Researcher: The target is sex-regulated protein janus-A.

Target sequence: MLRFARLLVSPTFKPCHLRLFAAMADALNTIPTVSIDNEGVFKYVLIKVHKTEEGATDSEKFIVRGFKWGPYHADIYEATQEKIEKLGFETECVGGGRIEHNPSEKKLKVYGYSQGYGRADHEVTTELLKKEYPDYNVSWTNDGY

Starting binder: SHYKGYADRLLGFLEEYAERYGDSELIRLLKAIIRAARNAKSYREAKKFFKEFKRLVEEYAPERFKREFREFLS

All structures and binding effects here are model predictions, not experimental findings.

The first mutant is K54→R, in the binder's third helix, where the lysine forms a salt bridge with the target's E78. What happens?

Modeller: Predicted affinity decreases, and the mutant cannot be placed on the target with confidence. The charge is the same, so arginine's longer reach or broader tip may be a poor fit here.

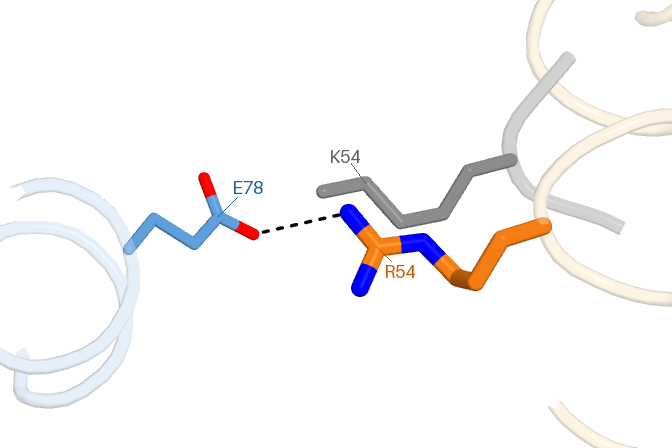
Binder mutation K54→R beside the target's E78, with the old side chain in gray, the new one in orange and target residues in blue. These views use one predicted model apiece and draw its polar contacts as dashes; a bond that most other predictions lack is treated as absent in the text.

Researcher: What about R9→K in helix 1? The arginine hydrogen-bonds to the backbone of the target's G116 and Y117.

Modeller: This mutant is predicted to bind more weakly, and its position is uncertain. Arginine's flat guanidinium group can donate hydrogen bonds to neighbouring carbonyls at once, an arrangement lysine probably cannot reproduce.

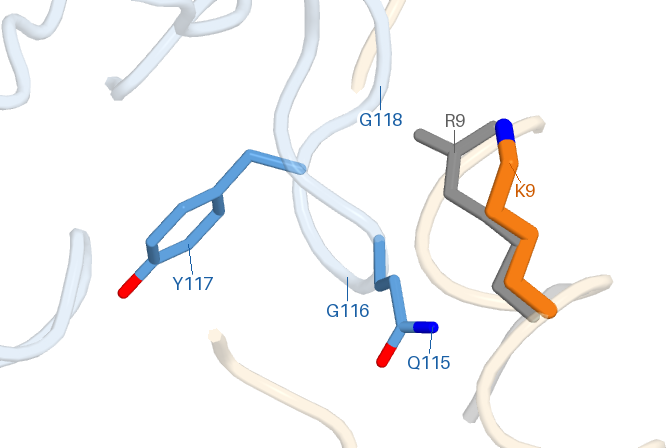
R9→K with the target's Q115, G116, Y117 and G118.

Researcher: K51→E reverses a charge in helix 3, at a residue with no lasting target contact.

Modeller: The predicted effect is positive, and this becomes the parent. The glutamate makes no stable contact either. Elsewhere, binder E71 now rests against target Y72 and binder L73 against target Y117, while binder S74 loses a backbone hydrogen bond with target Q115. Removing a positive charge between the binder's K47 and K54 may ease repulsion along the helix.

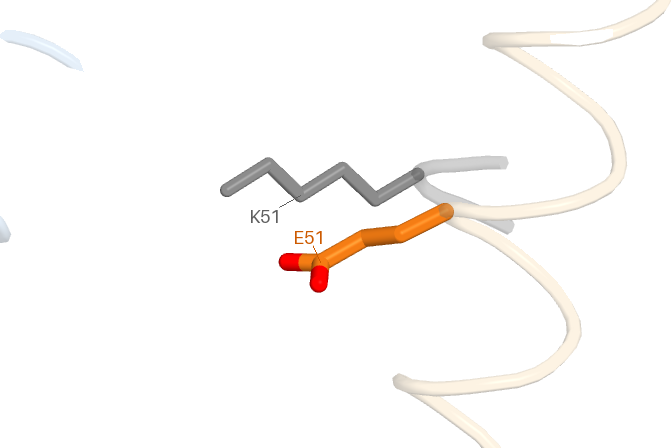
K51→E, with no target residue near enough to show.

Researcher: Next is S74→L, at the binder's C-terminus. The serine lies against target Y72 and makes backbone hydrogen bonds to target H73 and S114.

Modeller: It comes out behind the parent in the prediction. Leucine keeps the Y72 and H73 contacts but loses S114, and binder L73 loses its backbone bond with target A74. The bulkier side chain probably nudges the tail out of position.

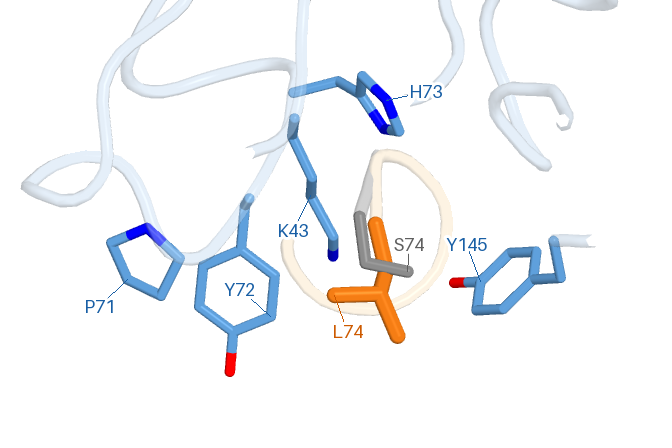
S74→L among the target's K43, P71, Y72, H73 and Y145.

Researcher: How does E25→S + E58→K fare? These sit in helices 2 and 3, and neither glutamate touches the target consistently.

Modeller: Predicted affinity increases, and both mutations are carried forward. The new residues also lack steady contacts, but binder L73 gains a backbone hydrogen bond with target H73, and binder S74 bonds to target Y145. A more positive binder may suit this acidic surface, though neither mutation can be credited separately.

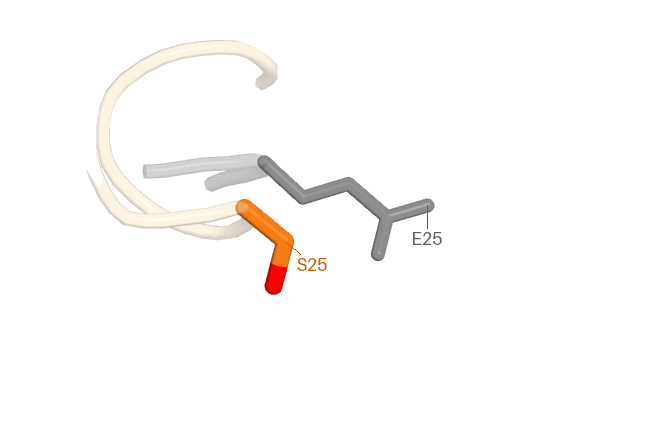
E25→S, with no target residue within drawing range.

Researcher: And L29→I, in helix 2, where the leucine has no regular contact with the target?

Modeller: Predicted affinity is about the same, so the parent stays. Isoleucine does not engage the target either, and the exchange of similar hydrophobic side chains appears to be tolerated.

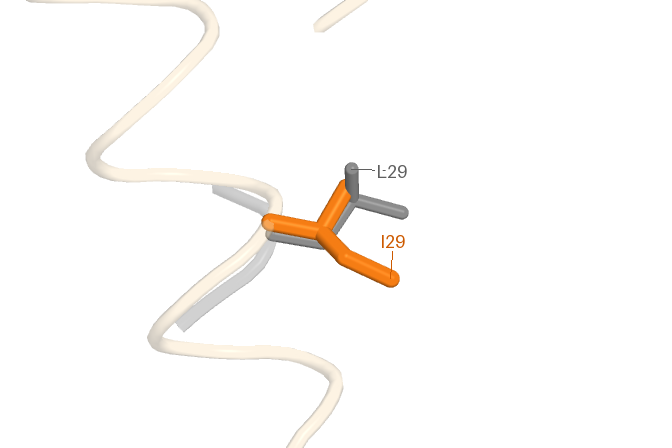
L29→I, with no target residue close enough to draw.

Researcher: R70→E is in helix 4. The arginine lies against target Y72 and forms a salt bridge with target D75.

Modeller: The predicted effect is strongly negative, and no reliable binding geometry emerges. Glutamate would put a negative charge beside D75, likely replacing attraction with repulsion, and it offers less surface to the tyrosine ring.

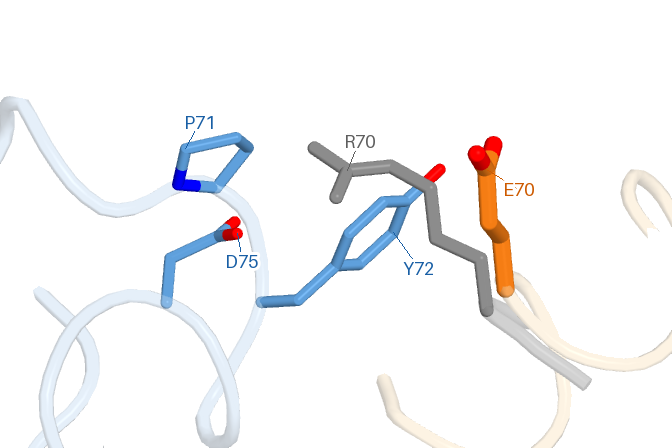
R70→E beside the target's P71, Y72 and D75.

Researcher: Back at position 51, the parent's glutamate now just grazes target Q81. What does E51→N do?

Modeller: The prediction is essentially level, and E51 is kept. Asparagine has no persistent target contact. Since a neutral residue does about as well, the earlier gain probably owes more to removing lysine than to adding a negative charge.

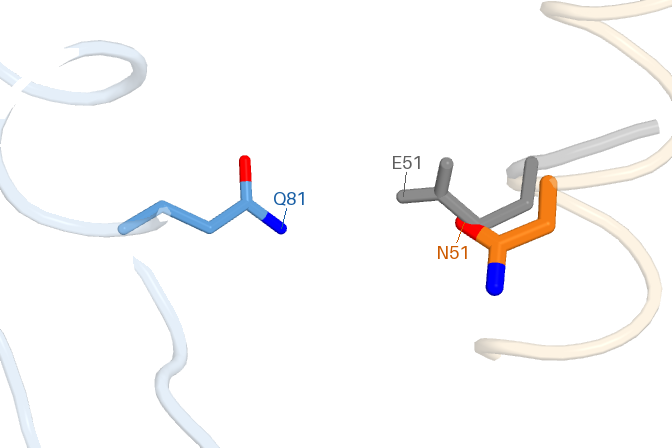
E51→N near the target's Q81.

Researcher: Consider R44→I, in helix 3. The arginine hydrogen-bonds to target T52 and forms salt bridges with target E53 and E90.

Modeller: Predicted affinity hardly changes, and the parent is retained. Isoleucine simply leans on E90, and binder S74 loses its bond to target Y145. The salt bridges may be worth little overall because the charged groups can pair with water instead, or the new packing may compensate.

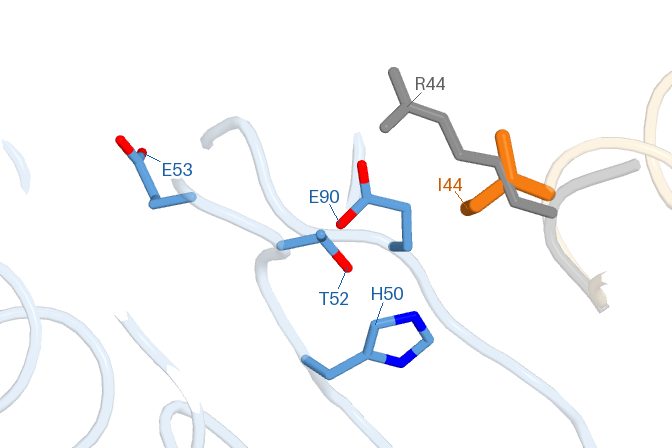
R44→I with the target's H50, T52, E53 and E90.

Researcher: Y3→W + Y6→L alters helix 1. Y3 makes a backbone hydrogen bond to target E92, and Y6 sits against target G116 and Y117.

Modeller: This pair comes out far behind in the prediction. W3 preserves the E92 bond, but L6 only brushes G116 and no longer reaches Y117. In the binder's tail, S74 regains its backbone bond with target Q115 while L73 loses the one with target H73. The missing ring at position 6 is a plausible cause, although W3 could contribute.

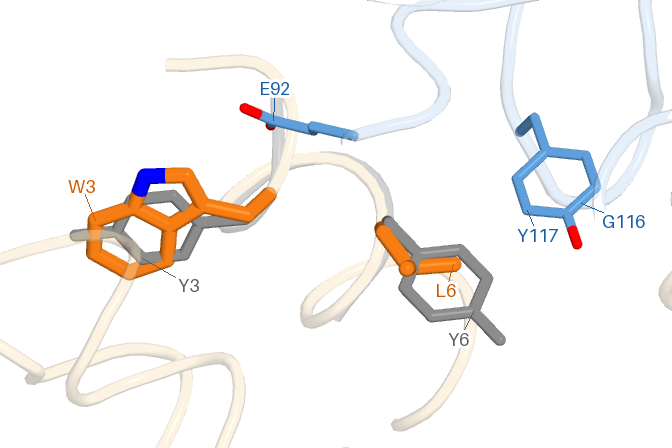
Y3→W + Y6→L with the target's E92, G116 and Y117.

Researcher: F72→Y adds a hydroxyl in helix 4. The phenylalanine packs against target G116 and shares a backbone hydrogen bond with it.

Modeller: Predicted affinity is lower. The tyrosine contacts target Q115 instead, giving up both interactions with G116. Binder E71 also loses a hydrogen bond to target Y72, and binder L73 its backbone bond with target A74. Accommodating the hydroxyl seems to shift this whole segment.

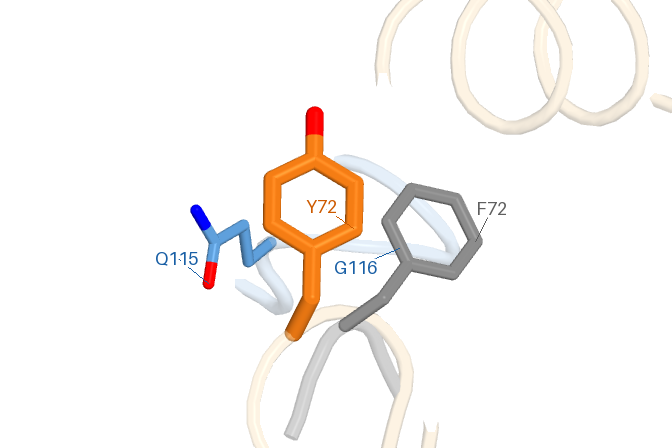
F72→Y beside the target's Q115 and G116.

Researcher: What about F65→L, also in helix 4? That phenylalanine has no sustained target contact.

Modeller: The mutant is predicted to bind more tightly and becomes the parent. Leucine makes no steady contact itself, but binder K47 gains a hydrogen bond to the backbone of target T91, while binder S74 loses its bond to target Y145. The smaller residue might let the helices settle differently; the contacts alone do not explain the result.

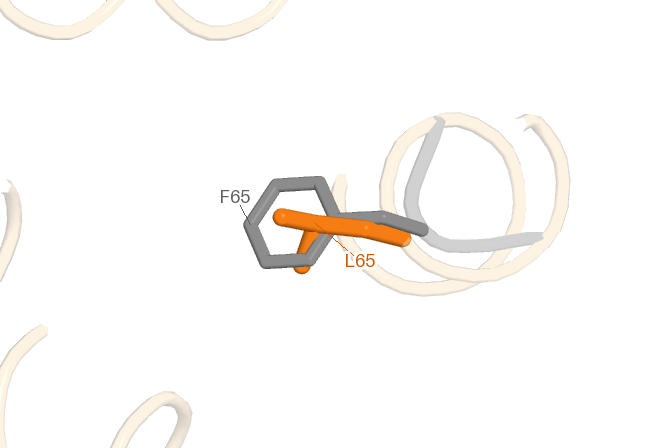
F65→L, with no target residue near enough to appear.

Researcher: S42→N changes the loop before helix 3, where the serine makes no stable contact with the target.

Modeller: The predicted effect is neutral, and serine stays. Asparagine does not engage the target either, and both small polar residues are well suited to the start of a helix.

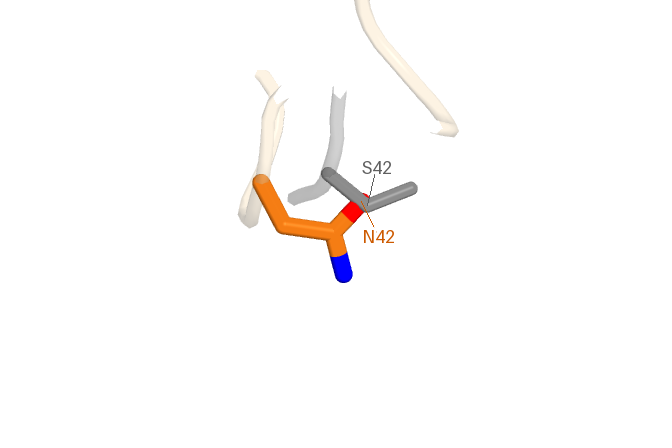
S42→N, with no target residue in drawing range.

Researcher: And Y21→E, in helix 1? This tyrosine has no consistent partner on the target.

Modeller: Predicted affinity is more or less unchanged, so the parent stands. The glutamate finds no partner either. Its tolerance here suggests that the binder's net charge is not a sufficient guide.

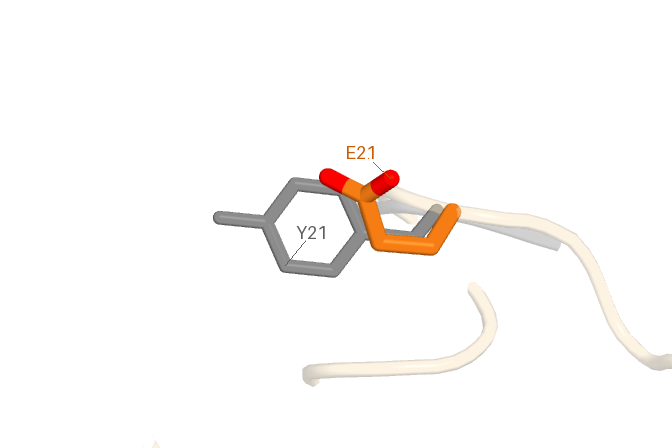
Y21→E, with no target residue close enough to show.

Researcher: Now Y6→F + F69→L. Y6 rests on target G116 and Y117, while F69, in helix 4, has no lasting target contact.

Modeller: Predicted affinity falls sharply, and the binder's placement becomes unreliable. Position 6 may need its hydroxyl as well as its ring, or leucine at 69 may disturb helix 4. This mutant cannot separate the two.

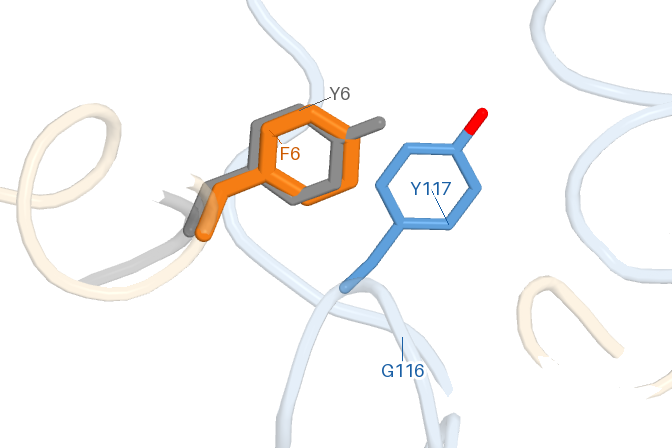
Y6→F beside the target's G116 and Y117.

Researcher: What happens with F69→R alone, replacing that same phenylalanine?

Modeller: It comes out ahead in the prediction and is the new parent. R69 forms a salt bridge with target E78. Binder R9 and L73 gain packing on target G116, and binder F72 on target Q115, though binder E71 and S74 lose hydrogen bonds to target Y72 and H73, respectively. A long, positive side chain probably helps by reaching an acidic partner. So phenylalanine is dispensable here, which casts suspicion on Y6→F in the previous mutant without clearing F69→L.

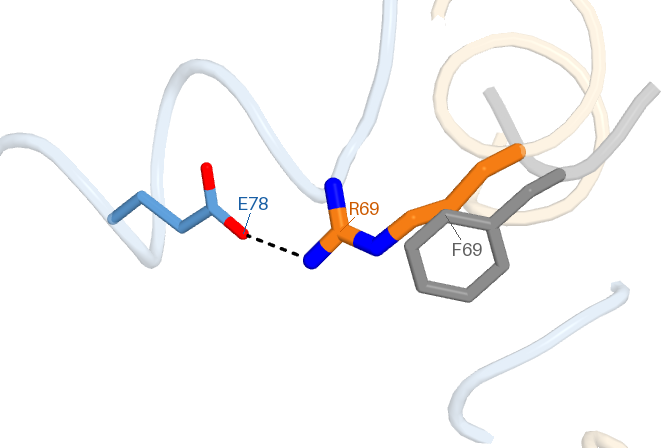
F69→R with the target's E78.

Researcher: Y43→R is in helix 3. The tyrosine hydrogen-bonds to the backbone of target T91 and packs against T91 and E92.

Modeller: Predicted affinity is much lower, with no dependable placement on the target. Despite the glutamates nearby, this spot seems to favor a rigid ring that lies on the strand and positions a hydroxyl, which flexible arginine would struggle to imitate.

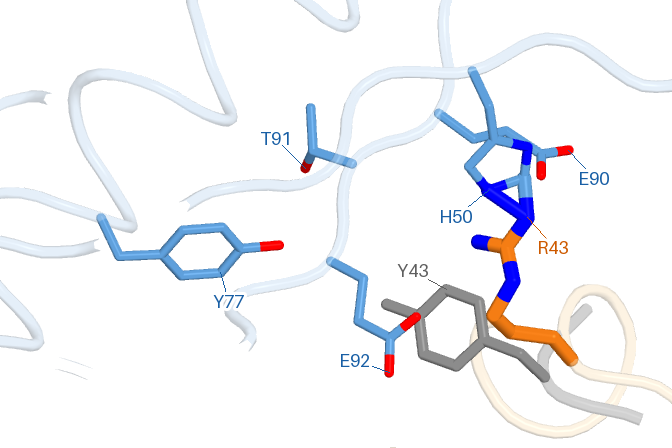
Y43→R among the target's H50, Y77, E90, T91 and E92.

Researcher: How about F72→Y + L73→I? F72 packs on target Q115 and G116, with a backbone bond to G116. L73, in the tail, makes backbone bonds with target H73 and A74 and nestles against A74, G116 and Y117.

Modeller: The pair is predicted to bind far more weakly, and the modelled complex is uncertain. F72→Y alone was already unfavorable in an earlier parent. Isoleucine, branching close to the backbone, may further strain the tail's hydrogen bonds, but its effect is not isolated.

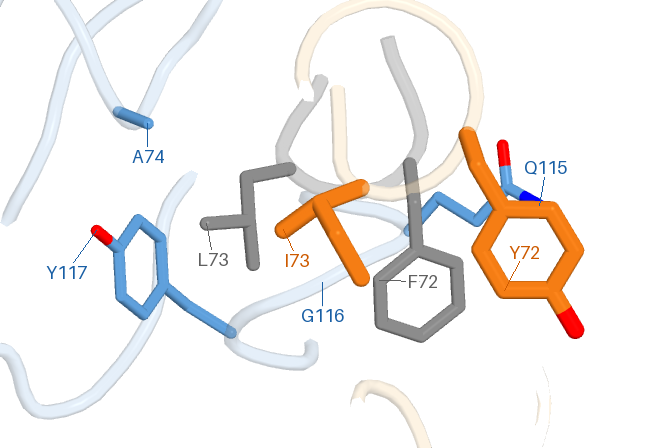
F72→Y + L73→I with the target's A74, Q115, G116 and Y117.

Researcher: Which design is best overall?

Modeller: The one carrying E25→S + K51→E + E58→K + F65→L + F69→R. Its predicted affinity is much higher than the starting binder's, and its interface is modelled with confidence.

Final binder: SHYKGYADRLLGFLEEYAERYGDSSLIRLLKAIIRAARNAKSYREAKKFFEEFKRLVKEYAPERLKRERREFLS

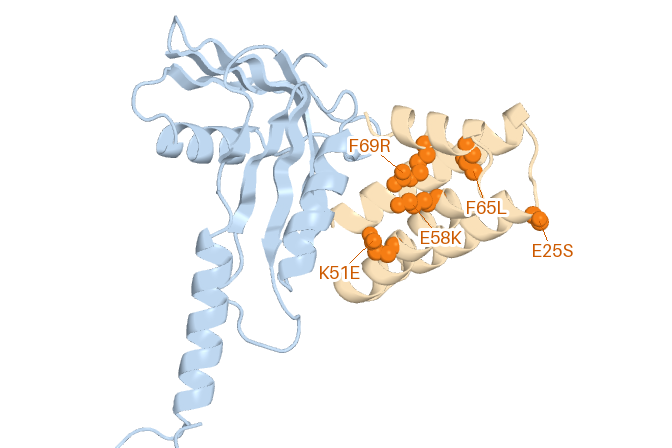
The final complex, with the target in pale blue, the binder in pale orange and side chains that differ from the start as orange spheres.

Researcher: What does this target want from a binder?

Modeller: The predictions favor a close fit around the target's Q115–Y117 loop: tyrosine at binder position 6, arginine at 9 to bond to the loop's backbone, and phenylalanine at 72. Leucine at 73 and a small serine at 74 accompany a tail held by backbone hydrogen bonds. On the target's T91–E92 strand, they favor tyrosine at 43.

Along the target's acidic helix, they favor positive side chains: R70 for D75, R69 for E78 and K47 for E85. Lysine is preferred to arginine at 54, where it ends up bonding to target Q81, as does binder E51. Binder positions 21, 29, 42 and 44 tolerate the substitutions tried, and changes outside the contact surface, such as leucine at 65, can raise predicted affinity.

The predictions argue against a negative charge facing D75, lysine at 51, extra bulk at 72 or 74, and assuming that a similar side chain can stand in for one already fitted to the target.